# Shaping a minibinder for a CSD domain-containing protein

A lone tryptophan stands out at the binding site of the target, a CSD domain-containing protein. It shares a face of strands with a tyrosine and two phenylalanines, bordered by lysines and acidic residues.

Target sequence: MSINGKVKWFNPTKGYGFIAREDSEKDVFVHSSAVQEANLELNEGDQISFDITETPKGNSAINLQKN

Starting binder, 94 residues: LREAAEAFLKRLAGMTPRDAVDFLKTEGARLERAIARSKKVSARATRKFAGAISNYIESAGILEDDEDALKDMKKRRVNDFQSVIDEIKEELDN

All structures and effects on binding described here are computed, not measured.

The binder's third helix covers the target's Phe18, Phe29 and the loop from Glu25 to Asp27, while its fourth helix meets Trp9 and Tyr16. Each step mutates the reference, meaning the best binder design so far, and is compared with it.

## Leucine in place of Ser59, tyrosine in place of Gly61

Q: What happens when these small third-helix residues grow?

A: The pair is predicted to be very harmful. Ser59 rests against the target's Phe18, while Gly61 has no steady partner. The mutant cannot be placed reliably on the target, so neither mutation can be singled out.

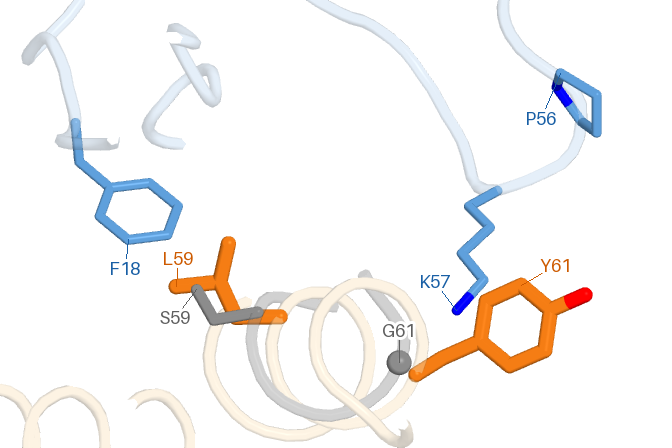
Leucine in place of Ser59 and tyrosine in place of Gly61, with old side chains gray, new ones orange and the target's Phe18, Pro56 and Lys57 blue. Only one of the repeated predictions is pictured each time, with dashes for its possible hydrogen bonds; the text follows the consensus of the predictions, so the two can differ.

## Isoleucine in place of Arg76

Q: How does a branched hydrocarbon fare at this fourth-helix position?

A: It is predicted to be very harmful. Like arginine, isoleucine touches the target's Trp9, but binder Arg77 leaves that ring and Asp65 loses its salt bridge to target Lys57. A backbone hydrogen bond to target Tyr16 moves from Met73 to Ala69, suggesting that the helix sits differently.

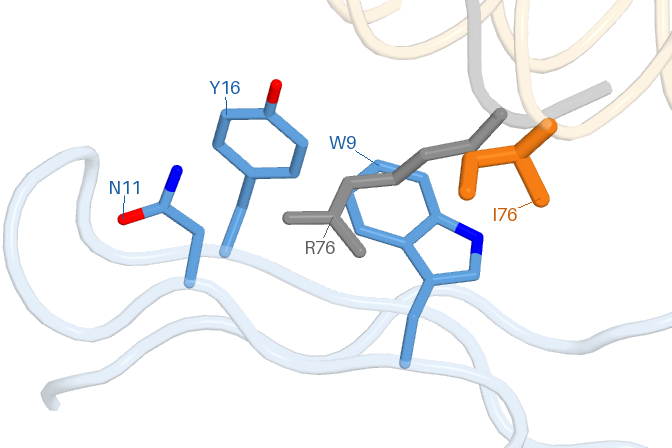
Isoleucine in place of Arg76, with target Trp9, Asn11 and Tyr16.

## Glutamate in place of Ala34, leucine in place of Arg76

Q: What does leucine do here, alongside a new second-helix charge?

A: Together they are predicted to be strongly harmful. Position 34 has no steady target contact either way. Leu76 reaches the target's Lys8 as well as Trp9, but binder Asp72 loses its hydrogen bonds to Asn11 and Tyr16, and Met73 comes off Trp9.

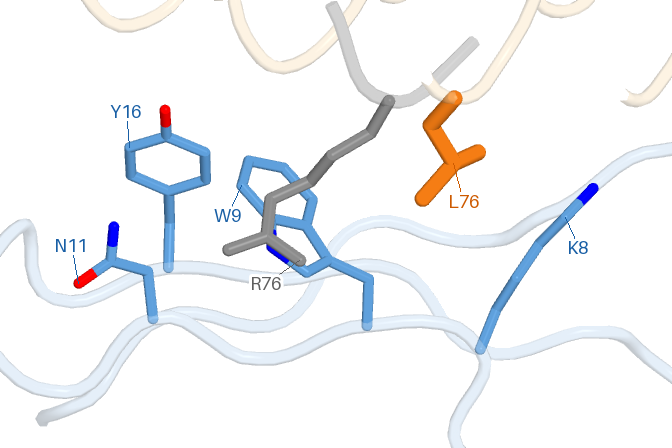
Leucine in place of Arg76, with target Lys8, Trp9, Asn11 and Tyr16.

## Glutamate in place of Gly61, leucine in place of Asp72

Q: What if the third helix gains an acid and the fourth gives one up?

A: This is predicted to be very harmful, and no dependable complex emerges. Leucine cannot make Asp72's hydrogen bonds to the target's Asn11 and Tyr16. That is a plausible cause, although Glu61 may contribute.

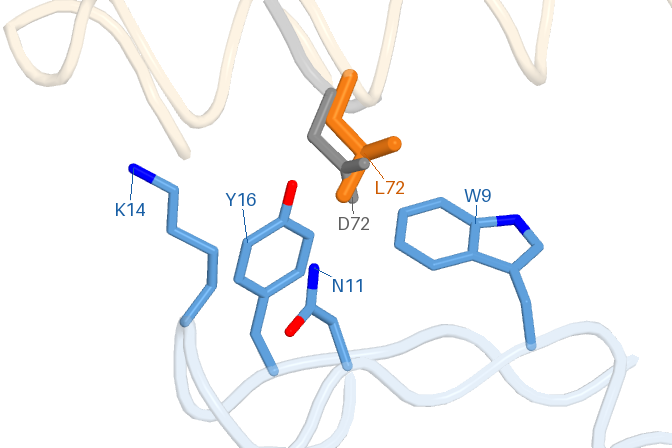
Leucine in place of Asp72, with target Trp9, Asn11, Lys14 and Tyr16.

## Lysine in place of Asn55, tyrosine in place of Ile62

Q: How do longer side chains suit the third helix's contact face?

A: These are predicted to be severely harmful. Tyr62 keeps isoleucine's contact with target Phe29 and adds Phe18 and Lys57 through Asn59. However, Lys55 loses asparagine's hydrogen bond to the target's Asp27 backbone and brings positive charge near Lys8, while binder Glu58 loses its salt bridge to Lys26. These polar costs may outweigh the extra packing.

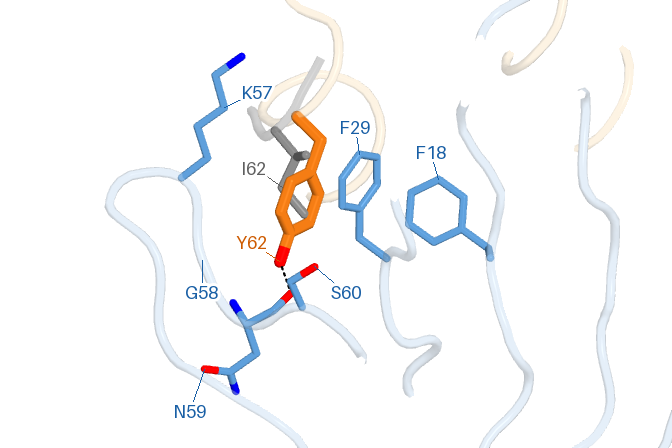
Tyrosine in place of Ile62, with target Phe18, Phe29 and Lys57 through Ser60.

## Leucine in place of both Arg76 and Val78

Q: What comes of putting these leucines in the fourth helix?

A: A very harmful effect is predicted. Position 78 has no steady partner before or after, and Leu76 stays on target Trp9. Binder Asp65 loses its salt bridge to Lys57, and Asp72 its hydrogen bonds to Asn11 and Tyr16. The Asp72 losses recur in both Leu76 designs, casting suspicion on that mutation.

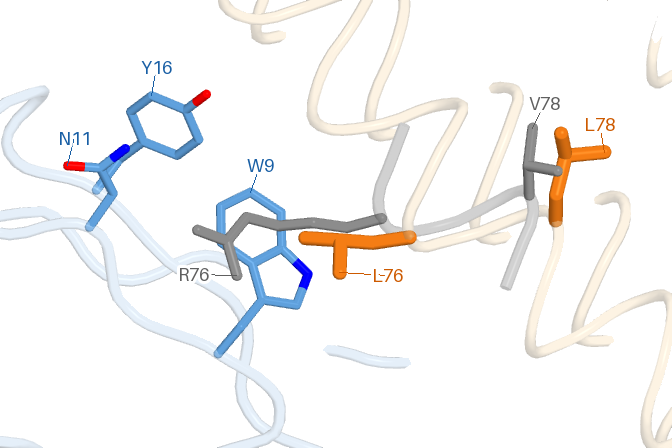
Leucine in place of Arg76 and Val78, with target Trp9, Asn11 and Tyr16.

## Histidine in place of Arg76

Q: How does a small polar ring fare at this position?

A: Histidine is predicted to be helpful, and it enters the reference. It lies against the target's Trp9, as arginine does. A compact ring may suit the tryptophan while keeping the spot polar, though the contacts alone do not explain the gain.

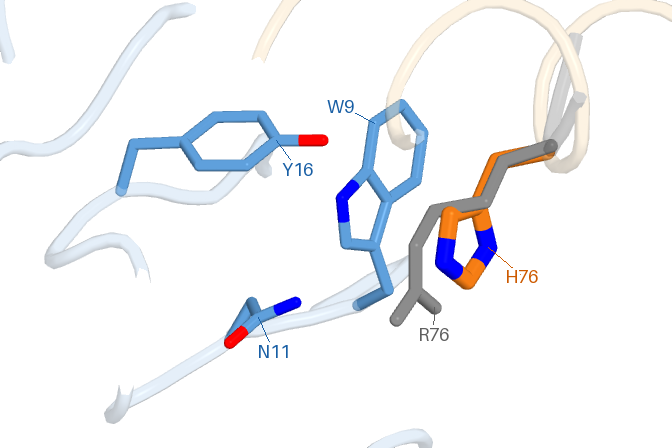
Histidine in place of Arg76, with target Trp9, Asn11 and Tyr16.

## Tyrosine in place of Met73, valine in place of Arg77

Q: What follows from changing these neighbouring turns of the fourth helix?

A: The combination is predicted to be very harmful, and its position on the target is uncertain. In the reference, flexible Met73 fits against target Trp9 and Tyr16, and Arg77 pairs with Asp27. Valine cannot form that salt bridge, and tyrosine may fit poorly.

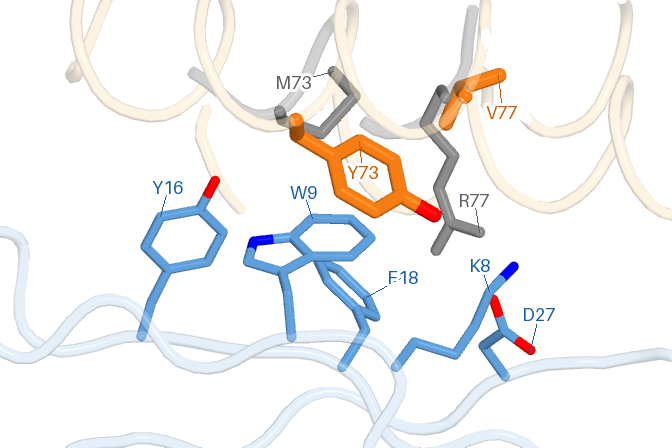
Tyrosine in place of Met73 and valine in place of Arg77, overlaid on the reference's pose, with target Trp9, Tyr16, Phe18 and Asp27.

## Phenylalanine in place of His76, glutamate in place of Asp80

Q: How does the fourth helix take a nonpolar ring and a longer acid?

A: They are predicted to be strongly harmful. Glu80 preserves the salt bridge to target Lys8, and Phe76 touches Lys8 as well as Trp9. Binder Asp72 loses its hydrogen bonds, as it does with Leu76, so a hydrophobic residue at 76 may disturb this neighbour.

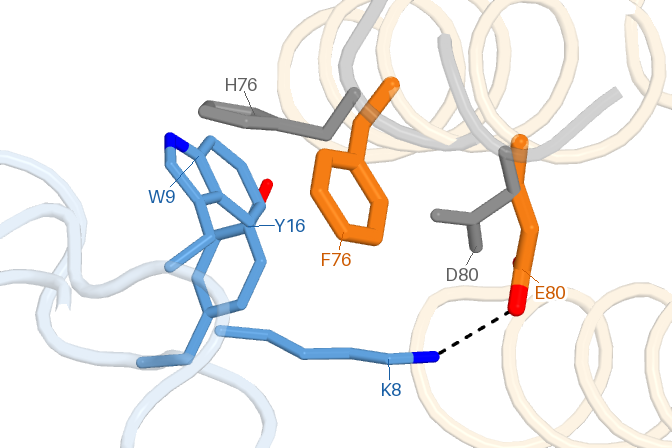
Phenylalanine in place of His76 and glutamate in place of Asp80, with target Lys8, Trp9 and Tyr16.

## Lysine in place of Arg18, glutamate in place of Arg77

Q: What if one charge is kept and another reversed?

A: The result is predicted to be very harmful, with no reliable docked arrangement. Arg18, in the second helix, has no steady target contact. The likelier cause is Glu77, which would repel the target's Asp27 where arginine attracts it.

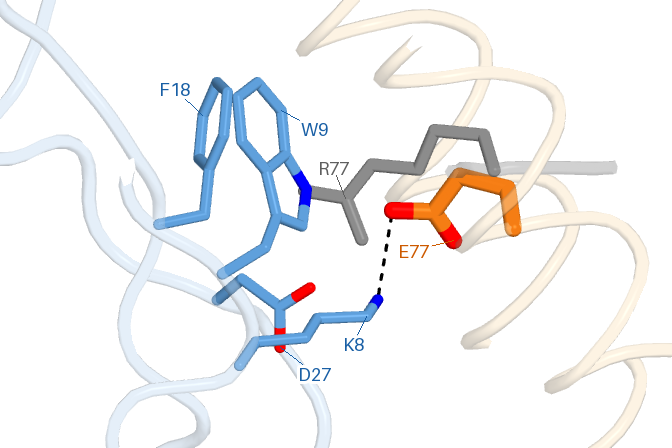
Glutamate in place of Arg77, with target Lys8, Trp9, Phe18 and Asp27.

## Leucine in place of Asn55, asparagine in place of Asp72

Q: What happens when a polar residue changes on each contacting helix?

A: This step is predicted to be severely harmful, leaving the new contacts uncertain. Leucine cannot reproduce Asn55's hydrogen bonds to the target's Glu25 and Asp27. Asn72 keeps aspartate's shape but lacks its charge, possibly weakening the bonds to target Asn11 and Tyr16.

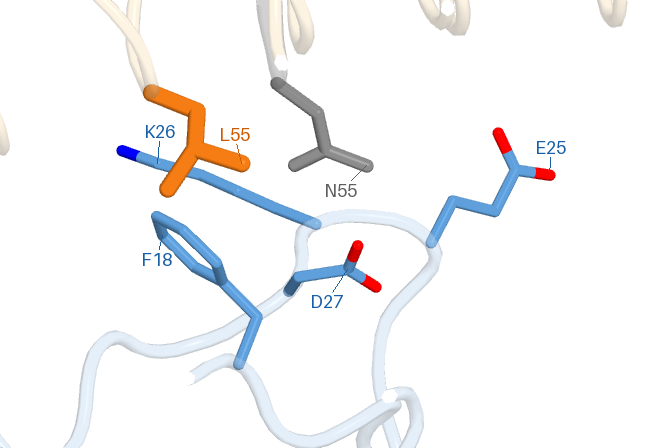
Leucine in place of Asn55, with target Phe18, Glu25, Lys26 and Asp27.

## Glutamate in place of Lys25, arginine in place of His76

Q: What does restoring arginine do, alongside a second-helix charge reversal?

A: The pair is predicted to be harmful. Binder position 25 has no steady partner, and 76 still touches target Trp9. Binder Asn55 loses a hydrogen bond to Asp27, and Asp68 a salt bridge to Lys14. The outcome fits the earlier preference for histidine.

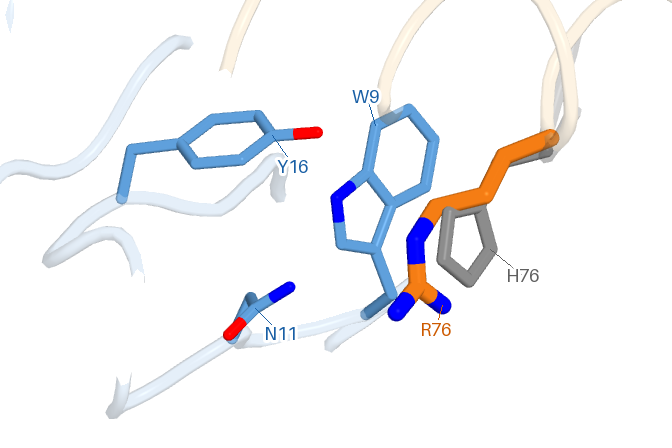
Arginine in place of His76, with target Trp9, Asn11 and Tyr16.

## Phenylalanine in place of Met73

Q: How does an aromatic residue fare at this fourth-helix position?

A: It is predicted to be very harmful. Phe73 keeps methionine's contacts with target Trp9 and Tyr16 and adds Phe18, but binder Asn55 loses packing and a hydrogen bond with Asp27. The rigid ring may shift the interface where methionine can adapt.

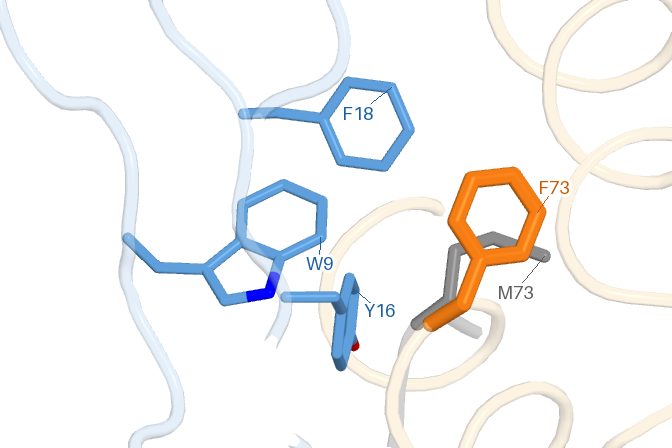
Phenylalanine in place of Met73, with target Trp9, Tyr16 and Phe18.

## Phenylalanine in place of Ser59, tyrosine in place of Asp72

Q: What if each contacting helix gains a ring?

A: A strongly harmful effect is predicted, and the complex cannot be modelled with confidence. Phe59 may crowd the target's Phe18, while Tyr72 removes the short carboxylate that bonds to Asn11 and Tyr16. Either could be responsible.

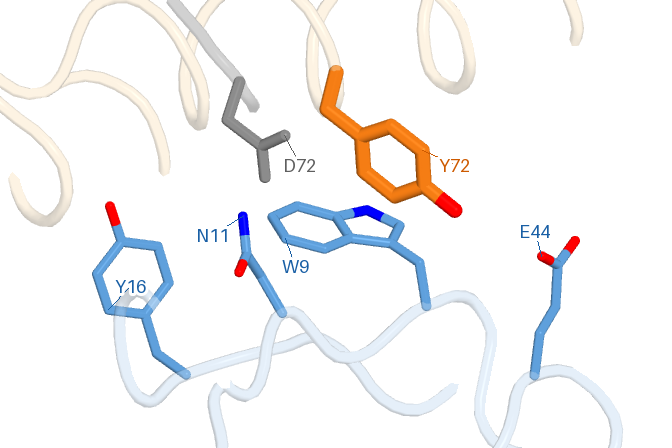
Tyrosine in place of Asp72, with target Trp9, Asn11, Tyr16 and Glu44.

## Alanine in place of Ser59, lysine in place of Gly61

Q: How does the third helix respond to this pair?

A: The mutations are jointly predicted to be helpful, and both are carried forward. Ala59 keeps serine's contact with target Phe18. Unlike glycine, Lys61 lies against target Lys57, as binder Ile62 and Glu64 now do, and Ile62 also reaches Gly58. Both new residues favor helices more than those they replace, which may steady this segment.

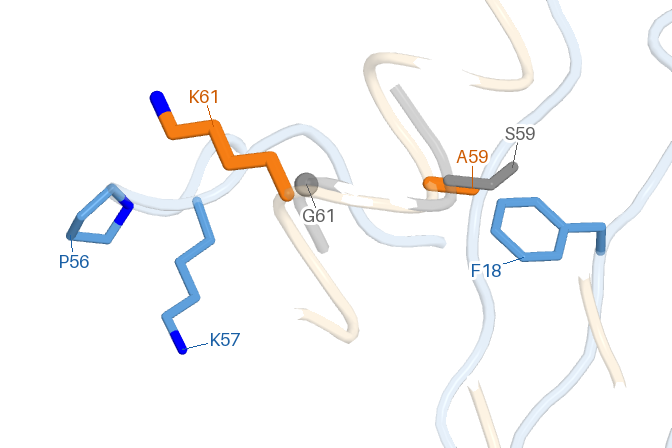
Alanine in place of Ser59 and lysine in place of Gly61, with target Phe18, Pro56 and Lys57.

## Tyrosine in place of Asp68, phenylalanine in place of Arg77

Q: What comes of exchanging these fourth-helix charges for rings?

A: The exchange is predicted to be very harmful. Tyr68 still touches target Lys14. Phe77 keeps contact with Phe18 but gives up Trp9 and the Asp27 salt bridge, a plausible cost. Binder Lys61 and Glu64 also lose their packing against Lys57.

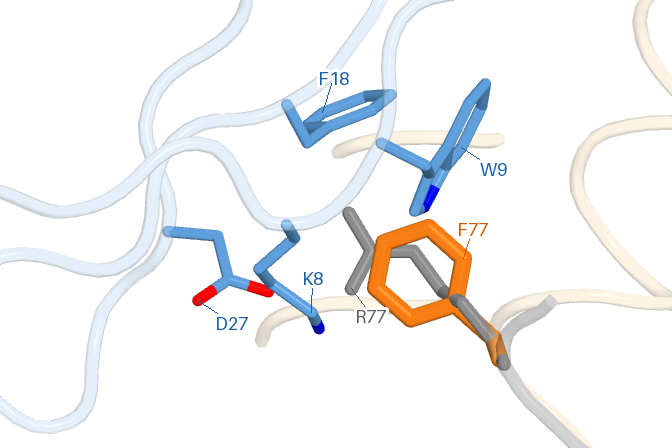
Phenylalanine in place of Arg77, with target Lys8, Trp9, Phe18 and Asp27.

## Valine in place of Gly51, aspartate in place of Glu58

Q: What do an added side chain and a shorter acid do in the third helix?

A: They are predicted to be helpful, and both join the reference. Val51 rests against target Glu25, which glycine only grazes, and Asp58 keeps the salt bridge to Lys26. Binder Arg47 gains a salt bridge to Glu25 and Ser54 a backbone hydrogen bond to Lys26. These gains may outweigh Asn55's lost bond to the Glu25 backbone and Arg77's lost contact with Phe18.

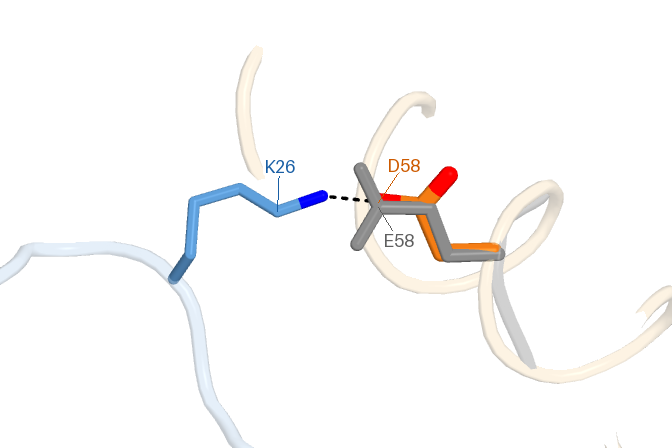
Aspartate in place of Glu58, with target Lys26.

## What this target wants from a binder

The best design carries Val51, Asp58, Ala59, Lys61 and His76. Together, these mutations are predicted to be very helpful relative to the start.

Final sequence: LREAAEAFLKRLAGMTPRDAVDFLKTEGARLERAIARSKKVSARATRKFAVAISNYIDAAKILEDDEDALKDMKKHRVNDFQSVIDEIKEELDN

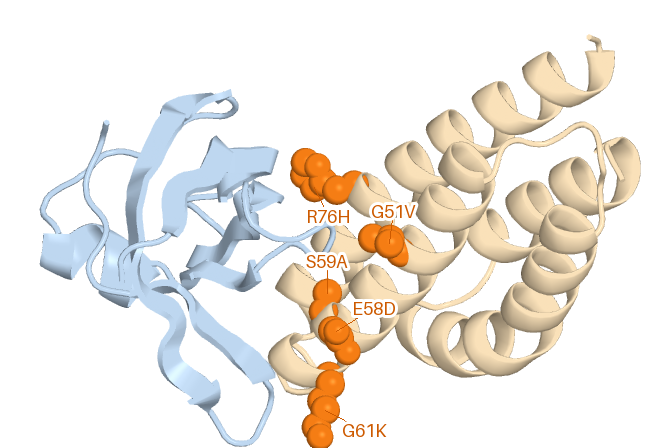
The final complex, with the target pale blue, the binder pale orange and side chains that differ from the start as orange spheres.

Over the target's aromatic face, the predictions favor compact or flexible binder side chains: Ala59 on Phe18, Ile62 and Leu63 on Phe29, Met73 on Trp9 and Tyr16, and polar His76 on Trp9.

Around that face they favor matched polar partners. Binder Asp72 bonds to Asn11 and Tyr16, and Asn55 to the Asp27 backbone. Binder Arg47 and Arg77 pair with target Glu25 and Asp27, while binder acids meet target lysines: Asp58 with Lys26, Glu64 and Asp65 with Lys57, and Asp80 with Lys8. Replacing the binder's glycines with Val51 and Lys61 also appears useful, though neither is tested alone.

The predictions argue against hydrophobic residues at binder position 76 and aromatic ones at 73. On the weaker evidence of paired mutations, they also discourage bulk at 59 and replacing Asn55, Asp72 or Arg77. Extra packing tends to fare poorly here when it costs the polar contacts that anchor the helices.